# A minibinder against RNA polymerase subunit sigma-24

The binder covered a largely helical surface of RNA polymerase subunit sigma-24 from Bacteroidota, where aliphatic and aromatic side chains lay among lysines and arginines. All structures and binding effects described here were computed, and none was measured.

Target sequence: MISNQSDITLWEAYQKGDHDSFALLFRRYYEPLVQYGSKLTSNNDILEDCIQELFTELWQNKSQTQVQSVKAYLFKSLKYKLYRAHQRKTAGPFNENHSDVLFELSHETLIVSRELDAEKTARVVQALGQLSNRQKEIIYLKFYQELNYEEVSEIMNINYQAARNLLYQSIKSLKKLLTALTFLYIFF

Starting binder, 67 residues: DEELYELLYIVAVLFASGGGSKKPSRKKLENMADDALYEVEVMDAGEPIDSFSDESLERFRAARAAR

Modelled complex:
């Protein structure tokens, strides 16, 4: 059932009103959007509502935006919708950047995974918890979502060189934190 | 570094969790760890940021897979 058609081909056909191409884009990106959005909010109802609203607006408005990456456009759009939904819940004036948005990890994998060394996993969880939300996000986007630096730059609203530097510093910080925690576990 | 690879693999597993999604295959998780290790090694070796290329990454992946 998965189409070999490129995202750009599907996007252009959707813009011309092709319902089948739109449905394929929805099926292709629904789970990746849920996966990404689940790191940004713990409220599944809000997440599902924002994803539904995103695709409803795309279909109703037939966006005329030319995109270089459909995935990056959809991720950025969802992130903005989640930020606005969070802002409405807090009832504050708009004066905050995405830096206040959480980037959370699920703990369910720790309980059910049989492949992982429990001690090493606990060290990784502790180290990741000490990284900033931006540091966790860029590691996730680059490696789990396999996005290139241009796509990451679009989603995170930073330039290409800033994205590369942020990723390097994030992994370097993670390595330092893991090394320090390994020392503690060995000697105590 | 074998220990760094193992820790980056665990990072990939943790990021794959949640959201009701199917777990990625072991091979995909290993590729994620390899890619992260490559980025660290290239930047630790003092390579200019502008010298990164997809070709270099593909060669790194192939070399590790041949082990």
């Amino acid at each position: 059932m998965i189409s070999n058609q490129s995202d750009i081909t599907l996007w252009e056909a959707y813009q011309k009103g092709d319902h089948d191409s739109f449905a394929l884009l929805f099926r292709r990106y629904y789970e990746p959007l849920v996966q990404y959005g689940s790191k940004l909010t713990s409220n599944n109802d809000i997440l599902e509502d924002c994803i539904q609203e995103l695709f409803t607006e795309l279909w109703q408005n037939k966006s005329q935006t030319q995109v270089q990456s459909v995935k990056a456009y959809l991720f950025k759009s969802l992130k903005y919708k989640l930020y606005r939904a969070h802002q409405r819940k807090t009832a504050g004036p708009f004066n905050e950047n995405h830096s206040d948005v959480l980037f959370e990890l699920s703990h369910e994998t720790l309980i059910v995974s049989r492949e992982l060394d429990a001690e090493k996993t606990a060290r990784v969880v502790q180290a990741l918890g000490q990284l900033s939300n931006r540091q966790k996000e860029i590691i996730y986007l680059k490696f789990y979502q396999e996005l290139n630096y241009e796509e990451v730059s679009e989603i995170m609203n930073i330039n290409y060189q800033a994205a590369r530097n942020l990723l390097y510093q994030s992994i370097k910080s993670l390595k330092k934190l893991l090394t320090a925690l390994t020392f503690l576990y060995i000697f105590f | 570094d074998e220990e760094l690879y193992e820790l980056l693999y665990i990072v990939a597993v943790l990021f794959a969790s949640g959201g009701g999604s199917k777990k990625p295959s072991r091979k995909k998780l290993e590729n994620m760890a390899d890619d992260a290790l490559y980025e660290v090694e290239v930047m630790d070796a003092g390579e200019p940021i502008d010298s990164f290329s997809d070709e270099s990454l593909e060669r790194f992946r192939a070399a590790r897979a041949a082990r």

Each variant was made from the best design so far, called the baseline, and compared with it. Changes always refer to binder residues.

## The central contacts of helices 1 and 2

Phe15His + Glu39Asn was strongly favored by the calculation and became the baseline. In helix 1, Phe15 had packed against target Leu105, Ile139 and Tyr140, with backbone hydrogen bonds to Gln35 and Lys39. The histidine lost those bonds and Leu105 but added Leu128, Phe143 and Tyr144. In helix 2, position 39 exchanged a salt bridge to target Lys142 and contacts with Phe143 and Tyr149 for hydrogen bonds to Arg164. The binder also shifted, bringing its Leu7 and Leu8 against the target helix carrying Ile171, Leu174 and Lys175. Neither change could be credited alone.

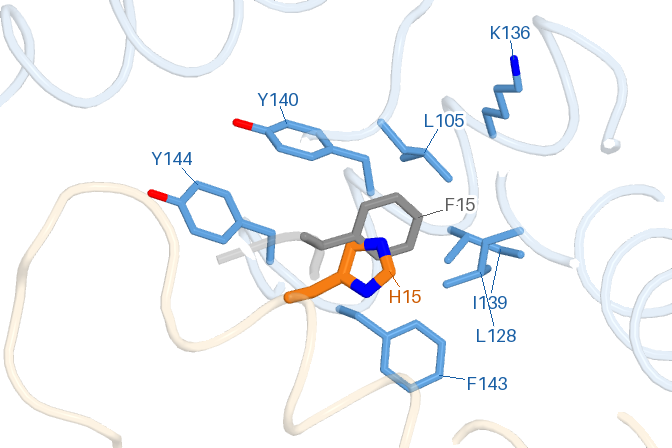
Phe15His near target Ile139, Tyr140, Phe143 and Tyr144, with the old side chain in gray, the new one in orange and target residues in blue. In every panel, a dashed line is a polar contact in that particular model; the description keeps to bonds found in a majority of the models.

Ile10Arg + Met32Phe underperformed badly in silico. Ile10 in helix 1 had nestled among target Leu116, Lys120, Thr121 and Val124, whereas arginine kept only Lys120 and Val124 and set its positive charge beside the lysine's. In helix 2, Phe32 retained target Phe143 and traded Glu146 for Lys142 and Ile171. The pose moved, and binder Glu6 lost its salt bridge to Lys120. Charge repulsion at a mostly nonpolar site was a plausible cause, though it was not tested separately.

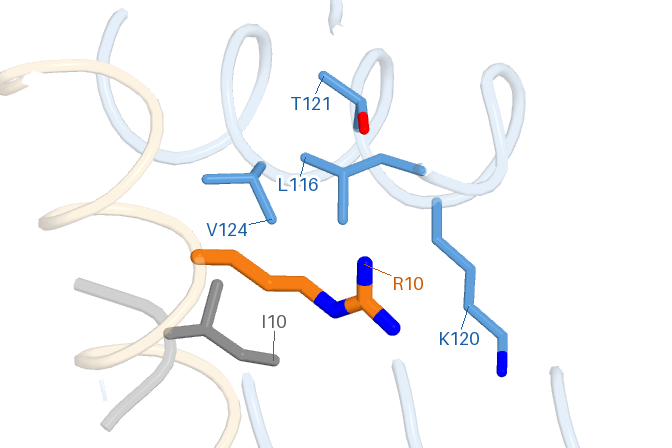
Ile10Arg among target Leu116, Lys120, Thr121 and Val124.

Leu7Tyr + Ala12Leu, both in helix 1, was predicted to diminish binding. Leu7 had reached target Val124, Leu174, Lys175 and Leu178, but tyrosine touched only Leu178. Leu12 added target Tyr144 to the alanine's contact with Phe143, while binder Val11 and His15 lost their hold on Phe143. The larger side chains may have fitted poorly along this closely packed face.

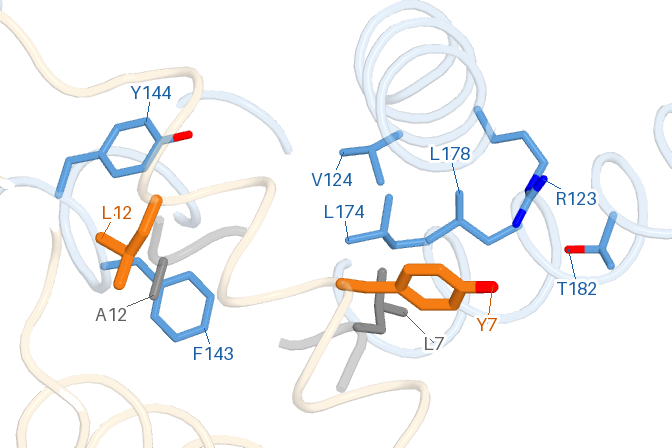
Leu7Tyr + Ala12Leu with target Val124, Phe143, Tyr144, Leu174 and Leu178.

## The glycine-rich loop and the face of helix 2

Gly18Ser was disfavored by the calculation. In the loop after helix 1, the glycine backbone had hydrogen-bonded to target Tyr144, and serine merely rested against that residue. Glycine can adopt backbone angles that other residues find costly, which may have allowed the bond in this pose.

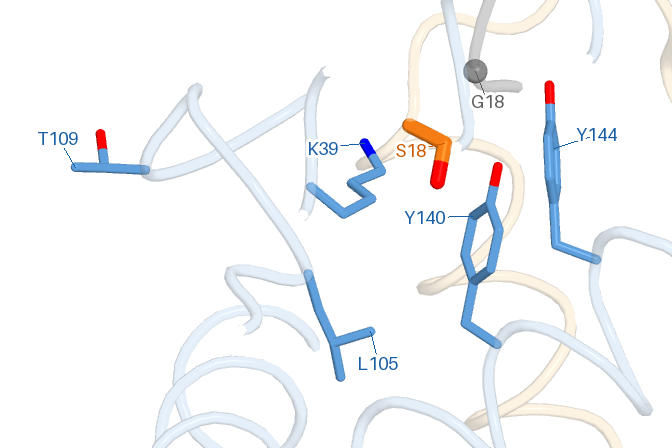
Gly18Ser near target Lys39, Tyr140 and Tyr144.

Lys28Ala + Asn39Arg, both in helix 2, was expected to hurt considerably, and the binder could no longer be placed reliably. Alanine removed the lysine's salt bridge to target Glu146. Arginine replaced a hydrogen-bonding partner of target Arg164 with a residue of like charge. Either the lost attraction or the possible repulsion could have been responsible.

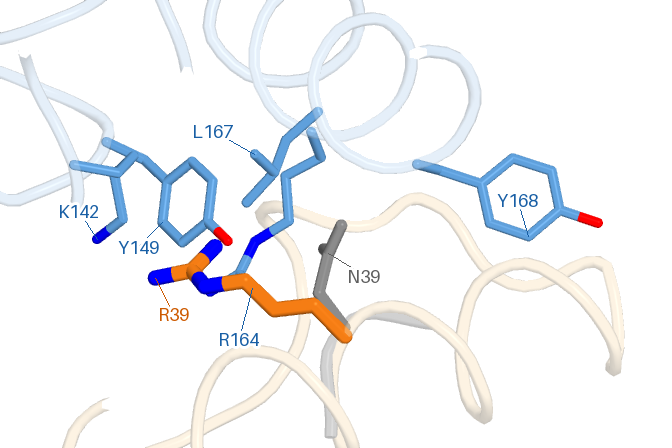
Asn39Arg overlaid on the baseline pose, near target Lys142, Tyr149 and Arg164.

Gly18Lys + Val40Ile underperformed in silico. Like serine, lysine at loop position 18 touched target Tyr144 without the backbone hydrogen bond, and it also brought positive charge close to target Lys39. Ile40 in helix 2 kept the valine's contacts with target Tyr168 and Ile171, while binder His15 lost Tyr140. The loop change therefore seemed the likelier cause.

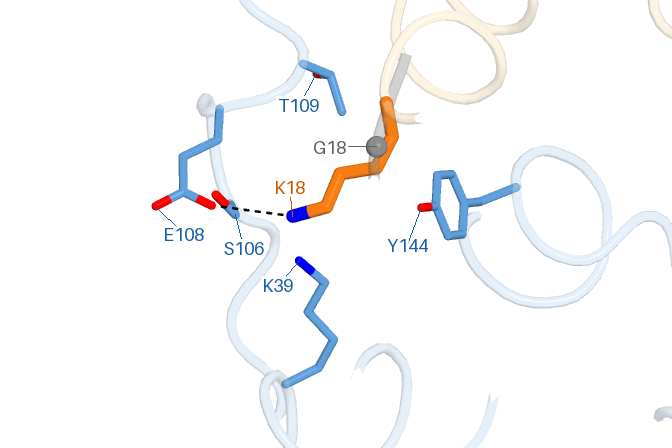
Gly18Lys near target Lys39, Thr109 and Tyr144.

For Ala36Gln + Asp44Pro, binding was predicted to diminish sharply, and no dependable pose emerged. Both positions lay in helix 2, where Ala36 had sat against target Phe143, and Asp44 had made a hydrogen bond to Tyr168 and a salt bridge to Lys172. Glutamine may have been too large for the alanine's space, while proline removed the charge and could have disrupted the helix.

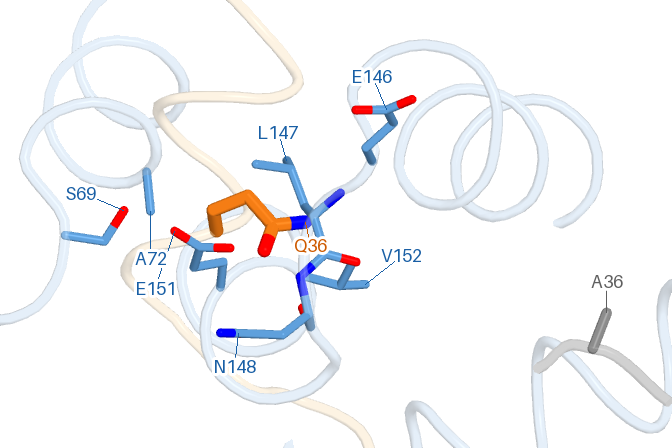
Ala36Gln overlaid on the baseline pose, near target Glu146, Leu147 and Asn148.

The calculation strongly disfavored Asp1Glu + Met43Glu, which also left the binding arrangement uncertain. Asp1, at the binder's N-terminus, had only grazed target Lys175, and glutamate preserved its charge. Met43 in helix 2 had lain against target Asn165 and Tyr168. Replacing that flexible, nonpolar side chain with a carboxylate was probably the more costly change.

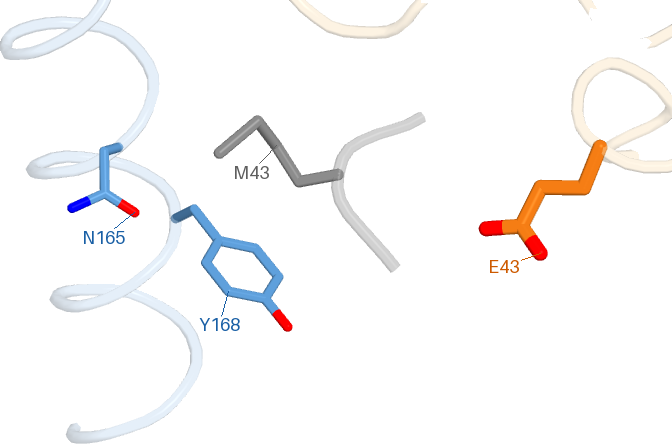
Met43Glu overlaid on the baseline pose, beside target Asn165 and Tyr168.

## Charged positions and the center of helix 2

Glu6Gln + Asp44Tyr was expected to hurt substantially. Glu6 in helix 1 had formed a salt bridge with target Lys120, whereas glutamine held no lasting contact. Tyr44 in helix 2 still lay against target Tyr168 but lacked the aspartate's hydrogen bond to it and the salt bridge to Lys172. The result suggested that acidic partners for the target's lysines mattered, without showing which mattered more.

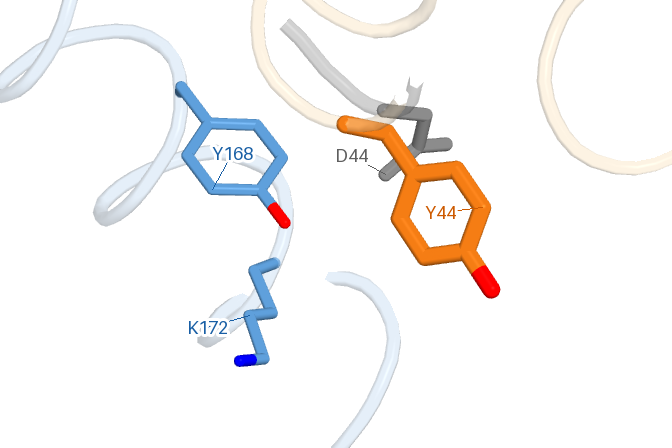
Asp44Tyr beside target Tyr168 and Lys172.

Gly18Ser + Asn39Phe outperformed the baseline in silico and replaced it. Position 39 gave up its hydrogen bonds to target Arg164, and the new ring packed against Phe143, Leu167 and Ile171. Ser18 lost the backbone bond to target Tyr144 and only brushed Gln35, Ser38, Lys39 and Thr109. As the pose shifted, binder Glu3 gained a salt bridge to target Arg123 and binder Leu4 met Leu178, while binder Leu7 and Leu8 gave up some packing. Because Gly18Ser alone had been disfavored, the gain probably came from Phe39 filling a hydrophobic patch, though the serine may have behaved differently in the new pose.

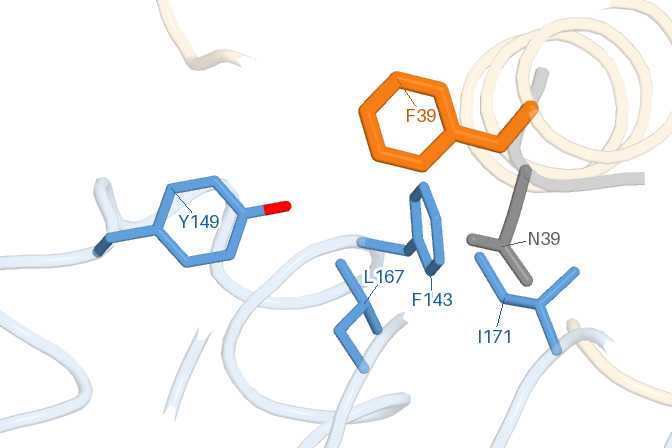
Asn39Phe with target Phe143, Tyr149, Leu167 and Ile171, the old binder overlaid on the new pose.

## The loops and helix 3

Ser21Ala + Pro24Tyr was predicted to diminish binding greatly, with no reliable placement of the binder. Both residues lay in the loop between helices 1 and 2, where Ser21 had skimmed target Glu31, Val34 and Gln35, and Pro24 had just reached Tyr144. Such light contacts did not explain the loss. Removing proline's rigidity may have altered the loop's shape.

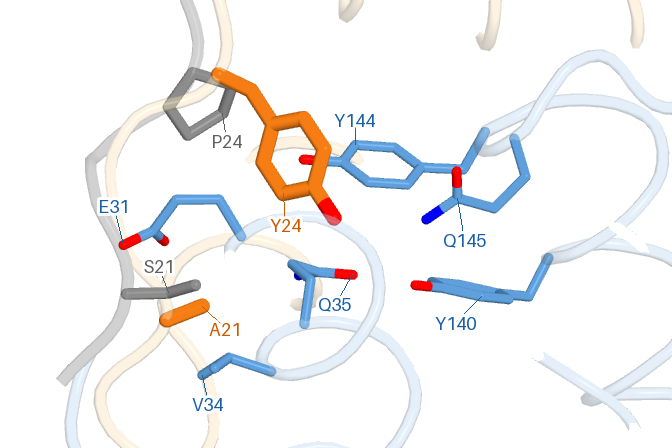
Ser21Ala + Pro24Tyr overlaid on the baseline pose, near target Glu31, Val34, Gln35 and Tyr144.

Ser21Val + Ser53Gln was heavily disfavored by the calculation and likewise gave no trustworthy complex. Valine put a branched, nonpolar group where Ser21 had approached target Glu31, Val34 and Gln35. Ser53, in the loop before helix 3, had been in marginal contact with target Tyr149 and Arg164. The small polar serines may have supported the loop conformations, but the contacts offered no clear explanation.

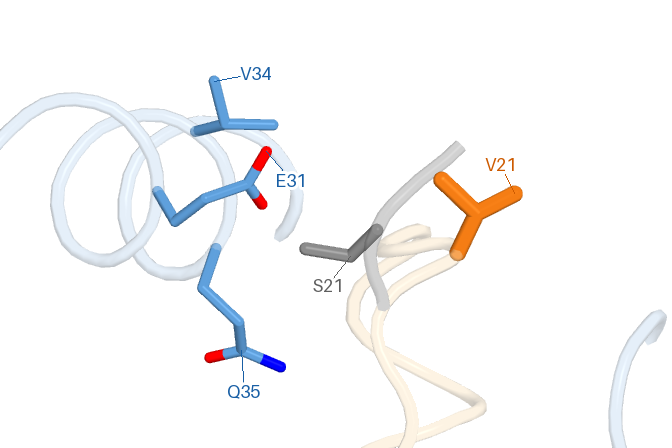
Ser21Val overlaid on the baseline pose, near target Glu31, Val34 and Gln35.

Asp50Glu + Leu57Lys underperformed by a wide margin in silico, and its pose was unresolved. Asp50, in the loop before helix 3, had bonded to target Arg164 through its backbone, which a longer side chain need not have prevented. Leu57 in helix 3 had lain at the edge of target Lys142. Lysine there might have repelled that residue or weakened the binder's own packing.

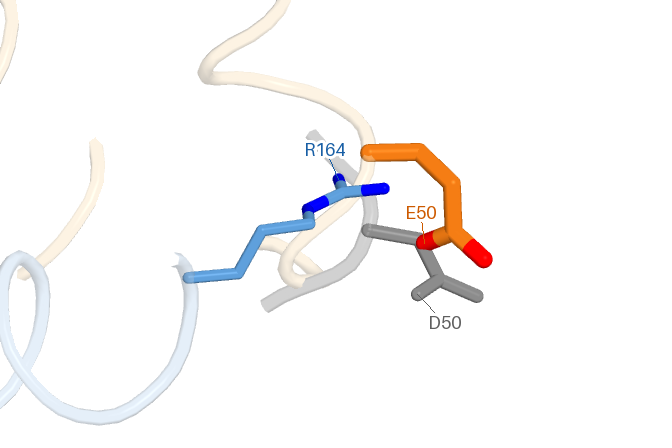
Asp50Glu overlaid on the baseline pose, beside target Arg164.

Arg59Ala was expected to leave binding essentially unchanged and was not carried forward. Neither arginine nor alanine at this helix 3 position made a persistent contact with the target, consistent with a site outside the interface.

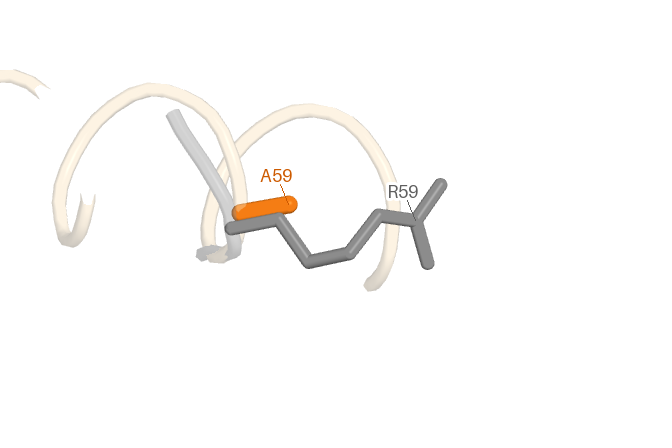
Arg59Ala, with no target residue close enough to be drawn.

Gly19Ser + Ser53Glu was expected to hurt severely, and the modelled binder found no secure position. Gly19, in the loop after helix 1, had made no stable target contact, and Ser53 had only grazed target Tyr149 and Arg164, so lost contacts did not account for the result. Reduced flexibility at 19 or added bulk at 53 might have, the latter also fitting the variant with Gln53.

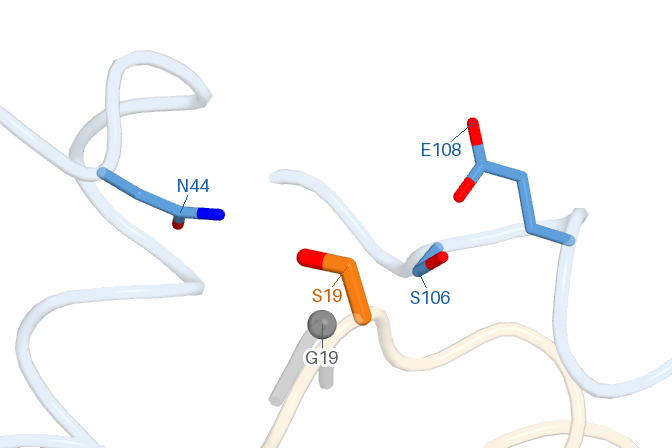
Gly19Ser overlaid on the baseline pose, near target Asn44, Ser106 and Glu108.

## The end of helix 1

His15Phe was predicted to boost binding and became the baseline. In the pose adopted with Phe39, His15 had made backbone hydrogen bonds to target Gln35 and Lys39 and packed against Leu105, Leu128, Ile139 and Tyr140. Phenylalanine kept all of these except Leu128 and added Phe103 and Tyr144. Its nonpolar ring probably suited this hydrophobic pocket better. This return to the starting residue suggested that the earlier gain from Phe15His + Glu39Asn owed more to position 39, although the pose had since changed.

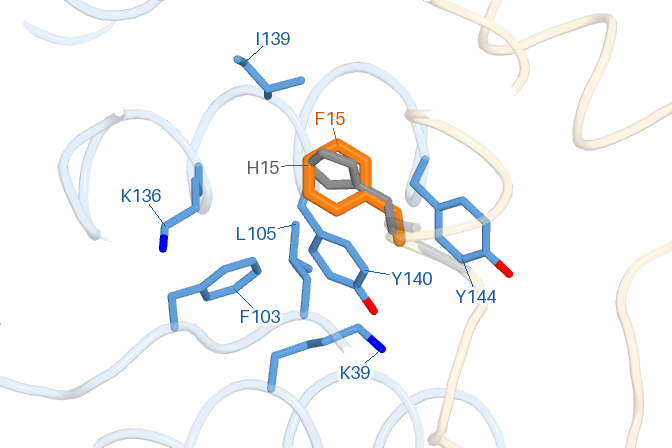
His15Phe among target Phe103, Leu105, Ile139, Tyr140 and Tyr144.

## The interface as a whole

The His15Phe variant was the best design overall. It differed from the start only by Gly18Ser + Glu39Phe, yet far outperformed it in silico and had a confidently predicted interface.

Final binder: DEELYELLYIVAVLFASSGGSKKPSRKKLENMADDALYFVEVMDAGEPIDSFSDESLERFRAARAAR

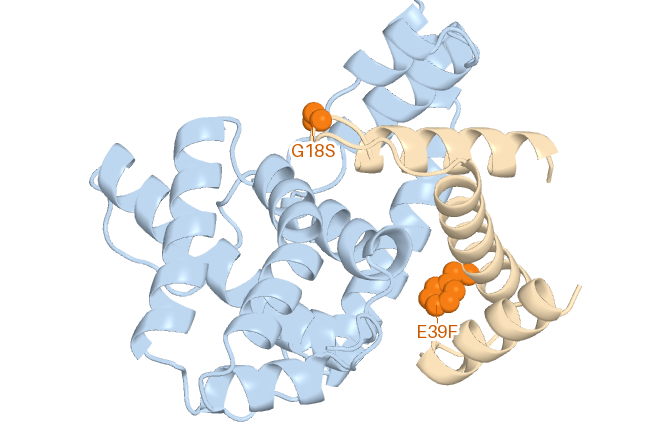
The final complex, with the target in pale blue, the binder in pale orange and the side chains that differ from the start as orange spheres.

The predictions favored a hydrophobic face on helix 1. Binder Leu7, Ile10, Val11 and Leu14 covered the target surface around Val124, and Phe15 occupied the pocket by Phe103, Leu105, Ile139, Tyr140 and Tyr144, where it was preferred to histidine. On helix 2, the favored arrangement had phenylalanine at 39 against target Phe143 and Leu167, with methionine at 43 against Tyr168, Ile171 and Lys172. Acidic residues bordered this core, with binder Glu3, Glu6, Asp44 and Asp54 paired to target Arg123, Lys120, Lys175 and Lys142, respectively.

The calculations disfavored variants that put positive charge near the target's lysines and arginines, made positions 10 or 43 charged, removed the acids at 6 and 44, or enlarged residues at 7, 12 or 36. They also argued for preserving the loop residues at 19, 21, 24, 50 and 53, despite their sparse target contacts, while serine at 18 was accepted only alongside Phe39. Most of these cautions came from paired changes, so they applied more firmly to the combinations than to any single position.